Predicted effects of mutations in a minibinder against a bacterial HIT domain-containing protein

The target is a bacterial HIT domain-containing protein: MSFSLHPTLKKDCIELGQLELCRVLLMNDSQFPWLILVPKRENITEIHQLSTTDQQQLIRESSFIAEKLAGLFQADKMNIAALGNMVPQLHIHHVVRYKTDKA

The starting design is a 92-residue minibinder: MKFEFDQEEARRKVRNDPDKDEYAKEYRELAMETHEHPKRVSGIKPEDYDEALDLTYLAIKYFYAFFRRQGREINPRQFKWAVMVVVDLVMN

A model of the two together, with the target as the first chain:
Amino acid sequence: MSFSLHPTLKKDCIELGQLELCRVLLMNDSQFPWLILVPKRENITEIHQLSTTDQQQLIRESSFIAEKLAGLFQADKMNIAALGNMVPQLHIHHVVRYKTDKA
Amino acid sequence: MKFEFDQEEARRKVRNDPDKDEYAKEYRELAMETHEHPKRVSGIKPEDYDEALDLTYLAIKYFYAFFRRQGREINPRQFKWAVMVVVDLVMN
């Protein structure tokens, strides 16, 4: 109820749906398939602020998404990161990459 | 693990879109470009093909309306990816 998605994420992403813990977003205007998971918890900016149970659930959901994306897009690698300093709300990037990509 | 795409909400928004007739031709062209036979979701059993196809068209209509109502240019690549991911996650 108190959870809301940060306005920048709403603006920059397409909301696809949700899992038990996370909202599932697709990054708009990316050159590679790029999903973002956002734990539906109020006032969380870092993984370590989640309860132990939620941290475990986050990794399960991240692993599930990574496996599905890798299969669907035939990824050579999944880049997974909690990066960025402009949006404080915790969000986990999942980017499909290929060995022919420029780093 | 269960992914939820709110199909009832999507159907409601598609049904109630006041502009649906205005862009019906453009929608059909995008649907034809985005639609792939069930082989795009190759893990789907033959008995589920009709459900997968119905979901694909619902997602196409929903995301098309989403971009148009935001006044955003439709990026065909992201549009196709959104549909593909939703269908795969719901059906597999």

None of these binders was made or assayed, and all structures and binding effects are computed predictions.

The V86Y mutant looks like a far worse binder in the predictions than the starting design, which serves as the template until a better design replaces it. In the binder's fourth helix, V86 rests against target L16, whereas tyrosine only grazes it. Binder D88 also loses target L72, and binder L89 and N92 lose target K68. The ring may be too large to let the end of the helix settle.

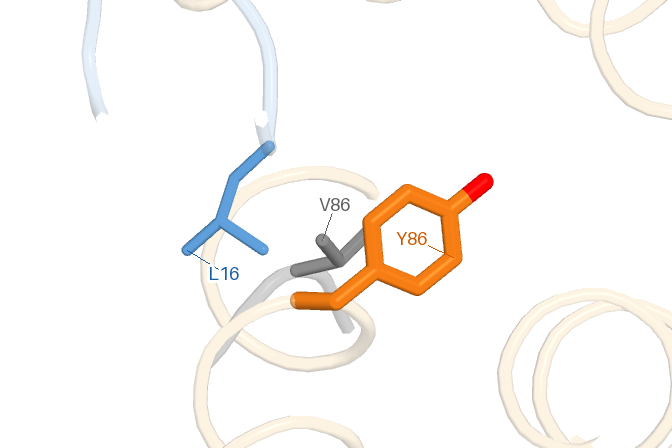
Binder mutation V86Y beside target L16, with the old side chain in gray, the new one in orange and the target in blue. Dashes in these pictures mark polar contacts in a single prediction; a bond that most other predictions lack is treated as absent in the text.

The predicted affinity of the F3W/F5Y/D88S mutant is far lower than the template's. In the binder's N-terminal loop, W3 meets target L16, G17, L19 and V24 just as F3 does, and Y5, like F5, only brushes target L16. Binder S88 still lies against target L72. Apart from binder W81 losing target Q31, little changes, and the contacts do not explain the drop.

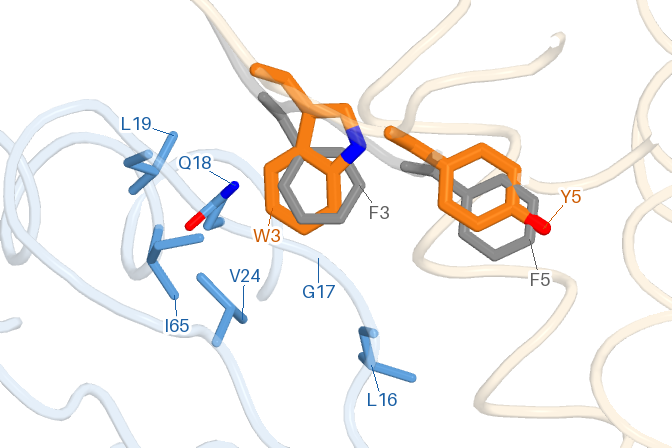
Binder mutations F3W and F5Y with target L16, G17, Q18, L19, V24 and I65.

Applied together, N75K, W81Y and V85W are predicted to be highly detrimental to binding. At binder loop position 75, a hydrogen bond to target D29 gives way to packing against target N28. In the fourth helix, Y81 trades target Q31 for L26, while the bulky W85 leaves target F73 for I65, K68 and L69. Binder L89 loses target I65, which suggests crowding, although no single mutation can be blamed.

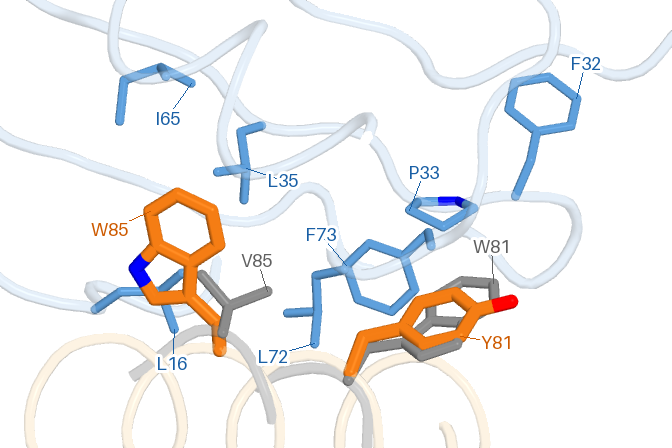
Binder mutations V85W and W81Y with target L16, F32, P33, L35, I65, L72 and F73.

For R72T, predicted binding holds steady, and the mutation is not kept. Binder R72, in the loop after the third helix, makes only glancing contact with target K11 and N28, and threonine skims N28 alone. The arginine apparently contributes little, so a short polar side chain serves about as well.

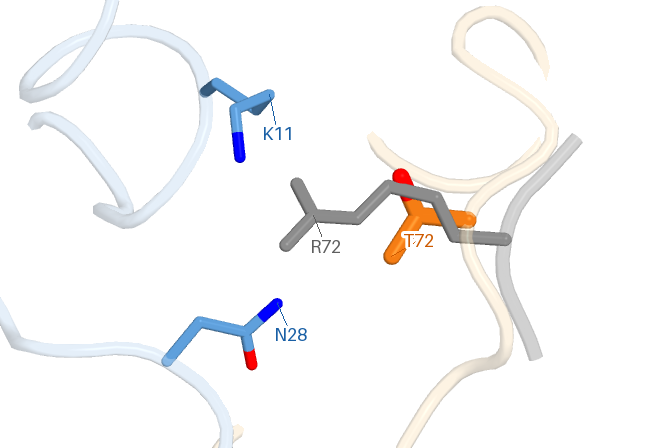
Binder mutation R72T with target K11 and N28.

The R77T/Q78L/V86Y mutant is expected to bind much less avidly than the template. Binder R77 and Q78, early in the fourth helix, both hydrogen-bond to target S30. Their replacements touch S30 without those bonds, which a leucine side chain cannot form, although binder N75 gains one. Because V86Y alone fares very poorly, the cost of the other two mutations is unclear.

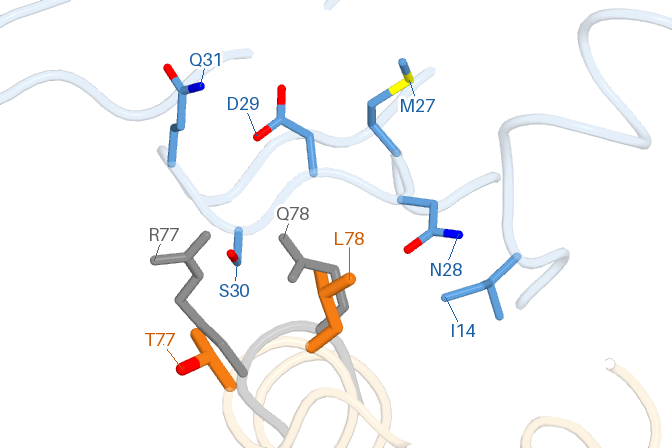
Binder mutations Q78L and R77T with target I14 and M27 through Q31.

The R72F mutant looks like a better binder than the template in the predictions, and it becomes the new template. Where arginine only skirts target K11 and N28, phenylalanine packs against both and against C13 and I14. Binder Q70 also gains a hydrogen bond to the backbone of target K10. A flat, nonpolar ring probably covers this partly hydrophobic patch better than a flexible, charged arginine or a short threonine can.

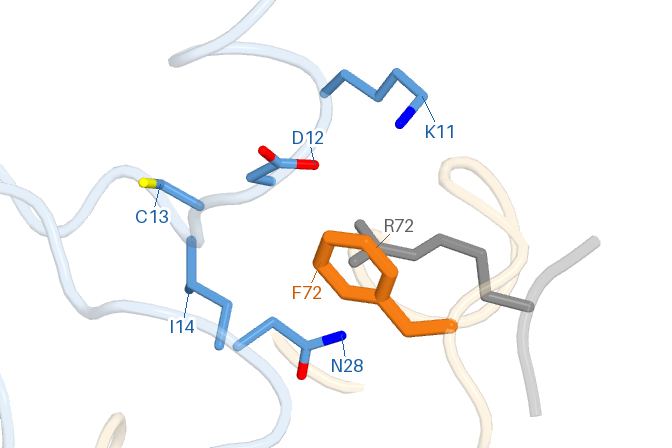
Binder mutation R72F with target K11, D12, C13, I14 and N28.

The computed affinity of the F67K mutant is lower than the template's. F67, in the binder's third helix, lies against target I14, while lysine finds no lasting partner. The following binder loop gains backbone hydrogen bonds to target N28, but binder Q70 loses its bond to target K10 and binder F72 loses target C13. A charged side chain seems a poor cover for the nonpolar isoleucine.

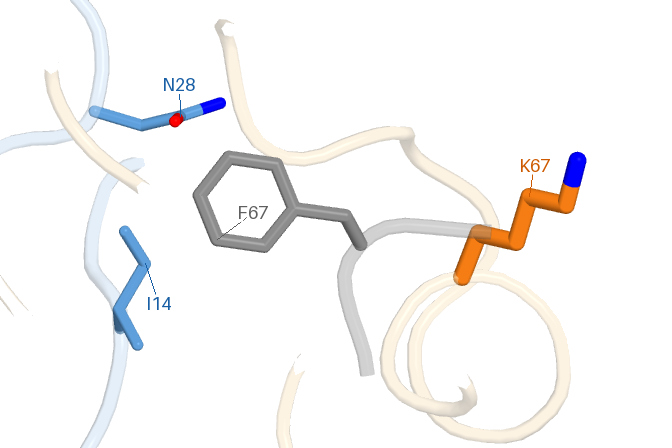
Binder mutation F67K with target I14 and N28.

Applied to the template, F5L is predicted to be strongly detrimental to binding. Either side chain makes only marginal contact with target L16, so direct packing does not explain the result. Far along the chain, binder D88 loses target L72 and binder N92 loses its backbone hydrogen bond to target K68. The ring may help hold the binder's own structure in place.

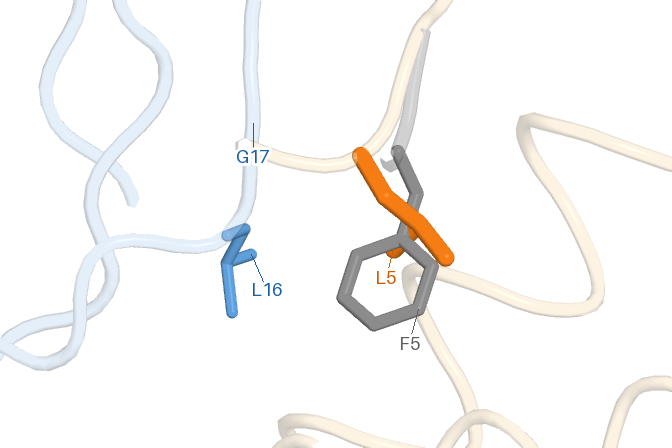
Binder mutation F5L with target L16 and G17.

With M1L, predicted binding deteriorates. The binder's N-terminal methionine lies across target R60, E61 and F64 on a helix and also reaches target L19 in a loop. Leucine keeps the helix contacts but misses L19. Both side chains are hydrophobic, so the longer, unbranched shape of methionine is probably what matters.

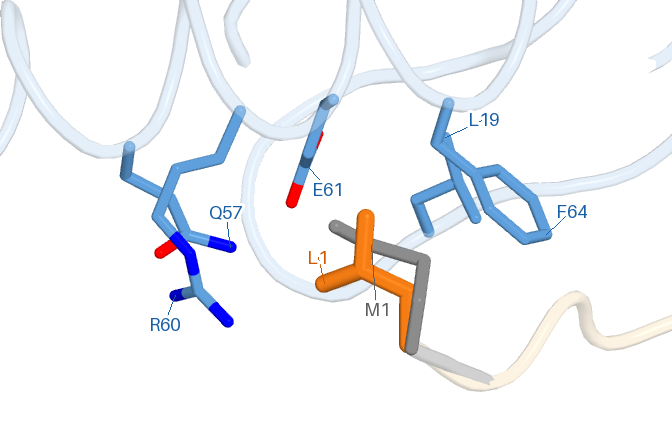
Binder mutation M1L with target L19, Q57, R60, E61 and F64.

The M84R mutant is expected to bind less avidly than the template. M84, in the binder's fourth helix, presses against target L72, which arginine scarcely reaches, and the hydrogen bond from binder N92 to target K68 disappears. The likely cost is the exchange of nonpolar packing for a charge beside a leucine.

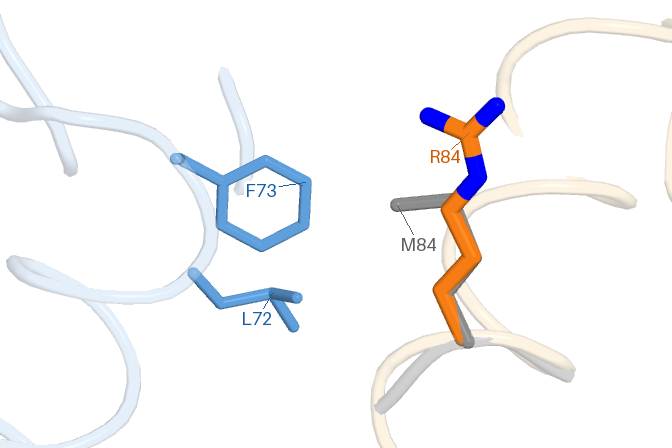
Binder mutation M84R with target L72 and F73.

As modelled, the M1I/F72H/L89W mutant looks like a worse binder than the template. Isoleucine at binder position 1 misses target L19, as leucine does. Binder H72 hydrogen-bonds to the backbone of target K11 but lacks the broad packing of phenylalanine. Near the end of the fourth helix, W89 leaves target F64 and adds L35 and L69. Any of the three mutations could contribute to the decline.

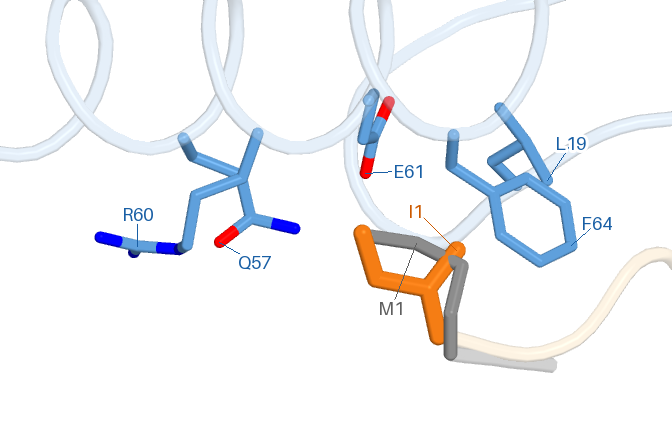
Binder mutation M1I with target L19, Q57, R60, E61 and F64.

The predicted affinity of the W81V mutant is far below the template's. Binder W81 spans target F32, P33 and F73, while valine keeps the latter two and picks up L26 but loses F32. The hydrogen bonds from binder Q70 and R77 to the target backbone also vanish, although binder Q78 gains one to the backbone of target M27. A small, branched side chain presumably cannot fill this aromatic site as the indole ring does.

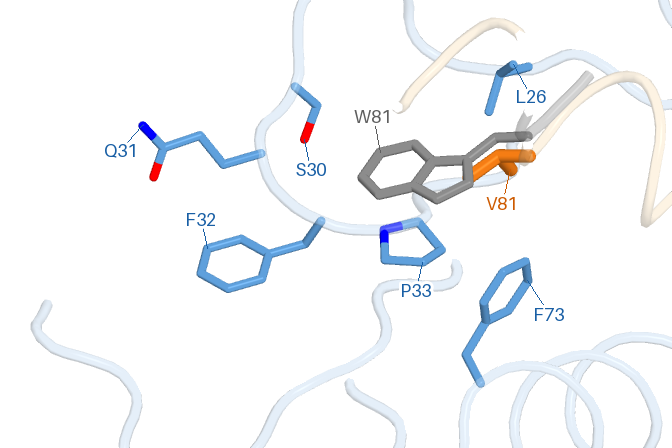
Binder mutation W81V with target L26, S30, Q31, F32, P33 and F73.

In combination, F3T, F66S and A82F are predicted to be severely detrimental to binding. In the template, binder F3 covers target L16, G17, L19 and V24, F66 in the third helix meets target I14, and A82 in the fourth lightly touches target I14, L16 and L26. The mutant cannot be placed reliably on the target, so its contacts are unknown. Removing two rings and inserting another in place of an alanine could disturb either the interface or the fold.

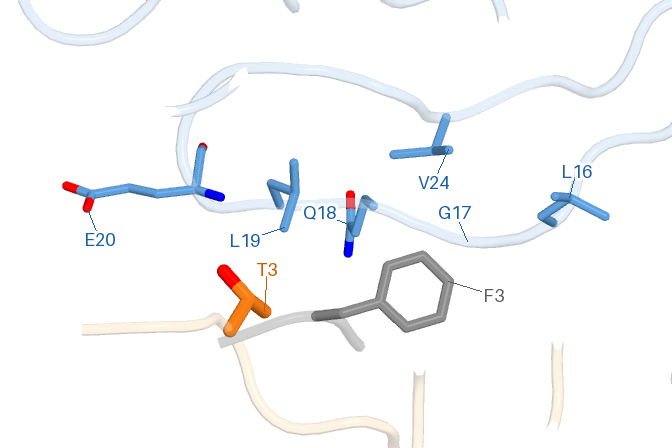
Binder mutation F3T, with the mutant overlaid on the template's pose, beside target L16 through E20 and V24.

For Q78L/A82M/N92Y, computed binding deteriorates sharply. Binder M82 packs more fully than alanine against target I14, L16 and L26, but binder L78 gives up the hydrogen bonds to target S30, and the C-terminal Y92 touches target K68 without the earlier backbone bond. Binder F72 also loses target C13 and I14, and binder Q70 loses target K10. The added bulk may displace useful neighbors, though the individual effects cannot be separated.

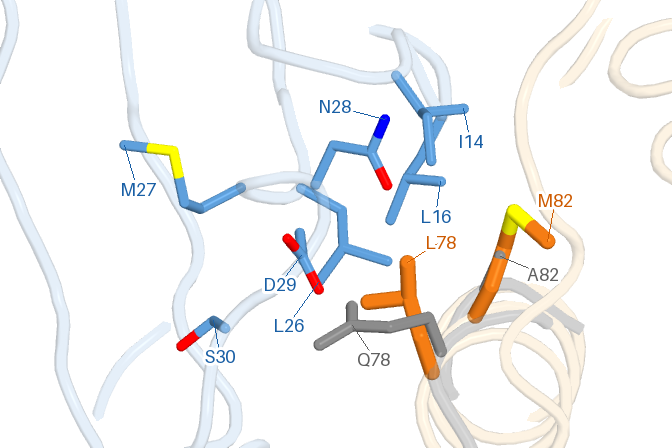
Binder mutations Q78L and A82M with target I14, L16 and L26 through S30.

The P38L/F66E/F79I mutant is expected to bind more avidly than the template, and all three mutations are carried forward. In the binder's second helix, P38 has no stable target contact, whereas L38 just reaches target L72, against which binder V41 now packs. Binder E66 largely withdraws from target I14, but binder Q70 takes up packing there and hydrogen-bonds to the backbone of target C13. Binder position 79 has no persistent target contact before or after, and binder Q78 loses part of its hold on target N28 through S30. Replacing a proline may regularize the helix, and the other mutations may adjust the binder's fit, but none is tested alone.

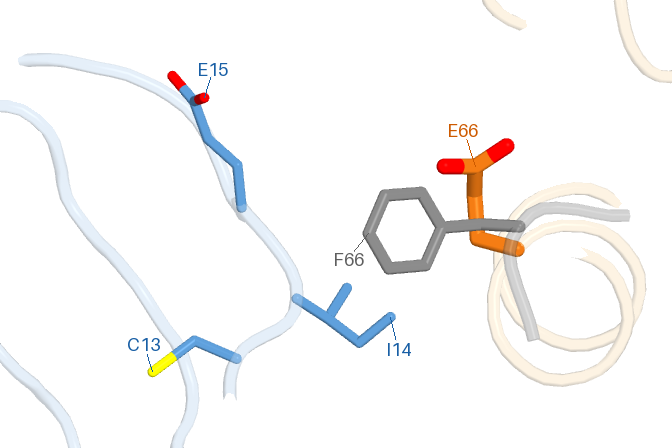
Binder mutation F66E with target C13, I14 and E15.

In the predictions, the L38M mutant looks like neither a better nor a worse binder than the template, so leucine stays. Methionine sits more fully against target L72 than leucine does. The extra contact apparently adds little, perhaps because other binder residues already cover that side chain.

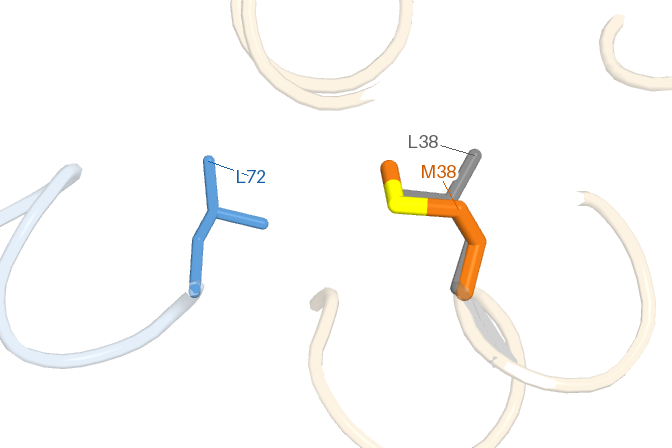
Binder mutation L38M with target L72.

The best design overall carries P38L, F66E, R72F and F79I, has a confidently modelled interface, and is predicted to bind far better than the starting design: MKFEFDQEEARRKVRNDPDKDEYAKEYRELAMETHEHLKRVSGIKPEDYDEALDLTYLAIKYFYAEFRRQGFEINPRQIKWAVMVVVDLVMN

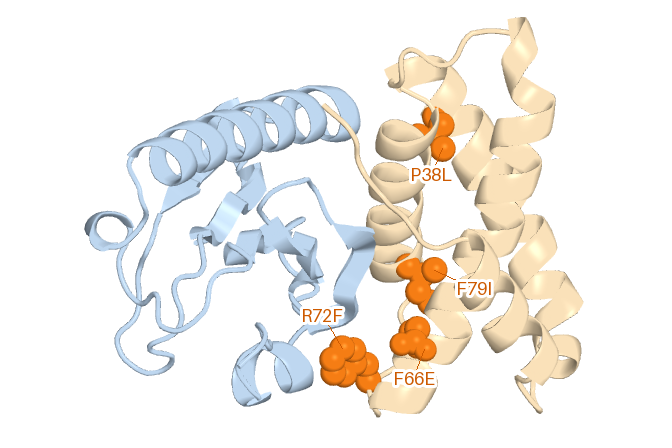
The whole final complex, with the target in pale blue, the binder in pale orange and the side chains that differ from the starting design as orange spheres.

Against this target, the predictions favor a broad nonpolar surface with closely fitted side chains. At the binder's N-terminus, they favor methionine at position 1 to bridge target L19 and F64, and phenylalanine at 5 despite its scant contact. Binder F3 covers target L16 and V24, though its replacements are tested only in combination. Around target I14, phenylalanine is preferred at binder positions 67 and 72, whereas the ring at 66 can be given up, at least alongside P38L and F79I. In the fourth helix, the favored residues are a large aromatic at 81 against target F32, P33 and F73, a nonpolar residue at 84 against target L72, and a compact one at 86 against target L16, with aliphatic V85 and L89 completing that face.

Polar contacts border this surface in the best model. Binder E4 pairs its backbone with that of target Q18, binder Q70 bonds to the backbone of target K10 and C13, binder R77 and Q78 bond to the target loop from N28 to S30, and binder D88 forms a salt bridge with target K68. The predictions disfavor positive charges at binder positions 67 and 84, a small residue at 81, a bulky ring at 86, and combinations that add bulk to the fourth helix while sacrificing hydrogen bonds to that target loop.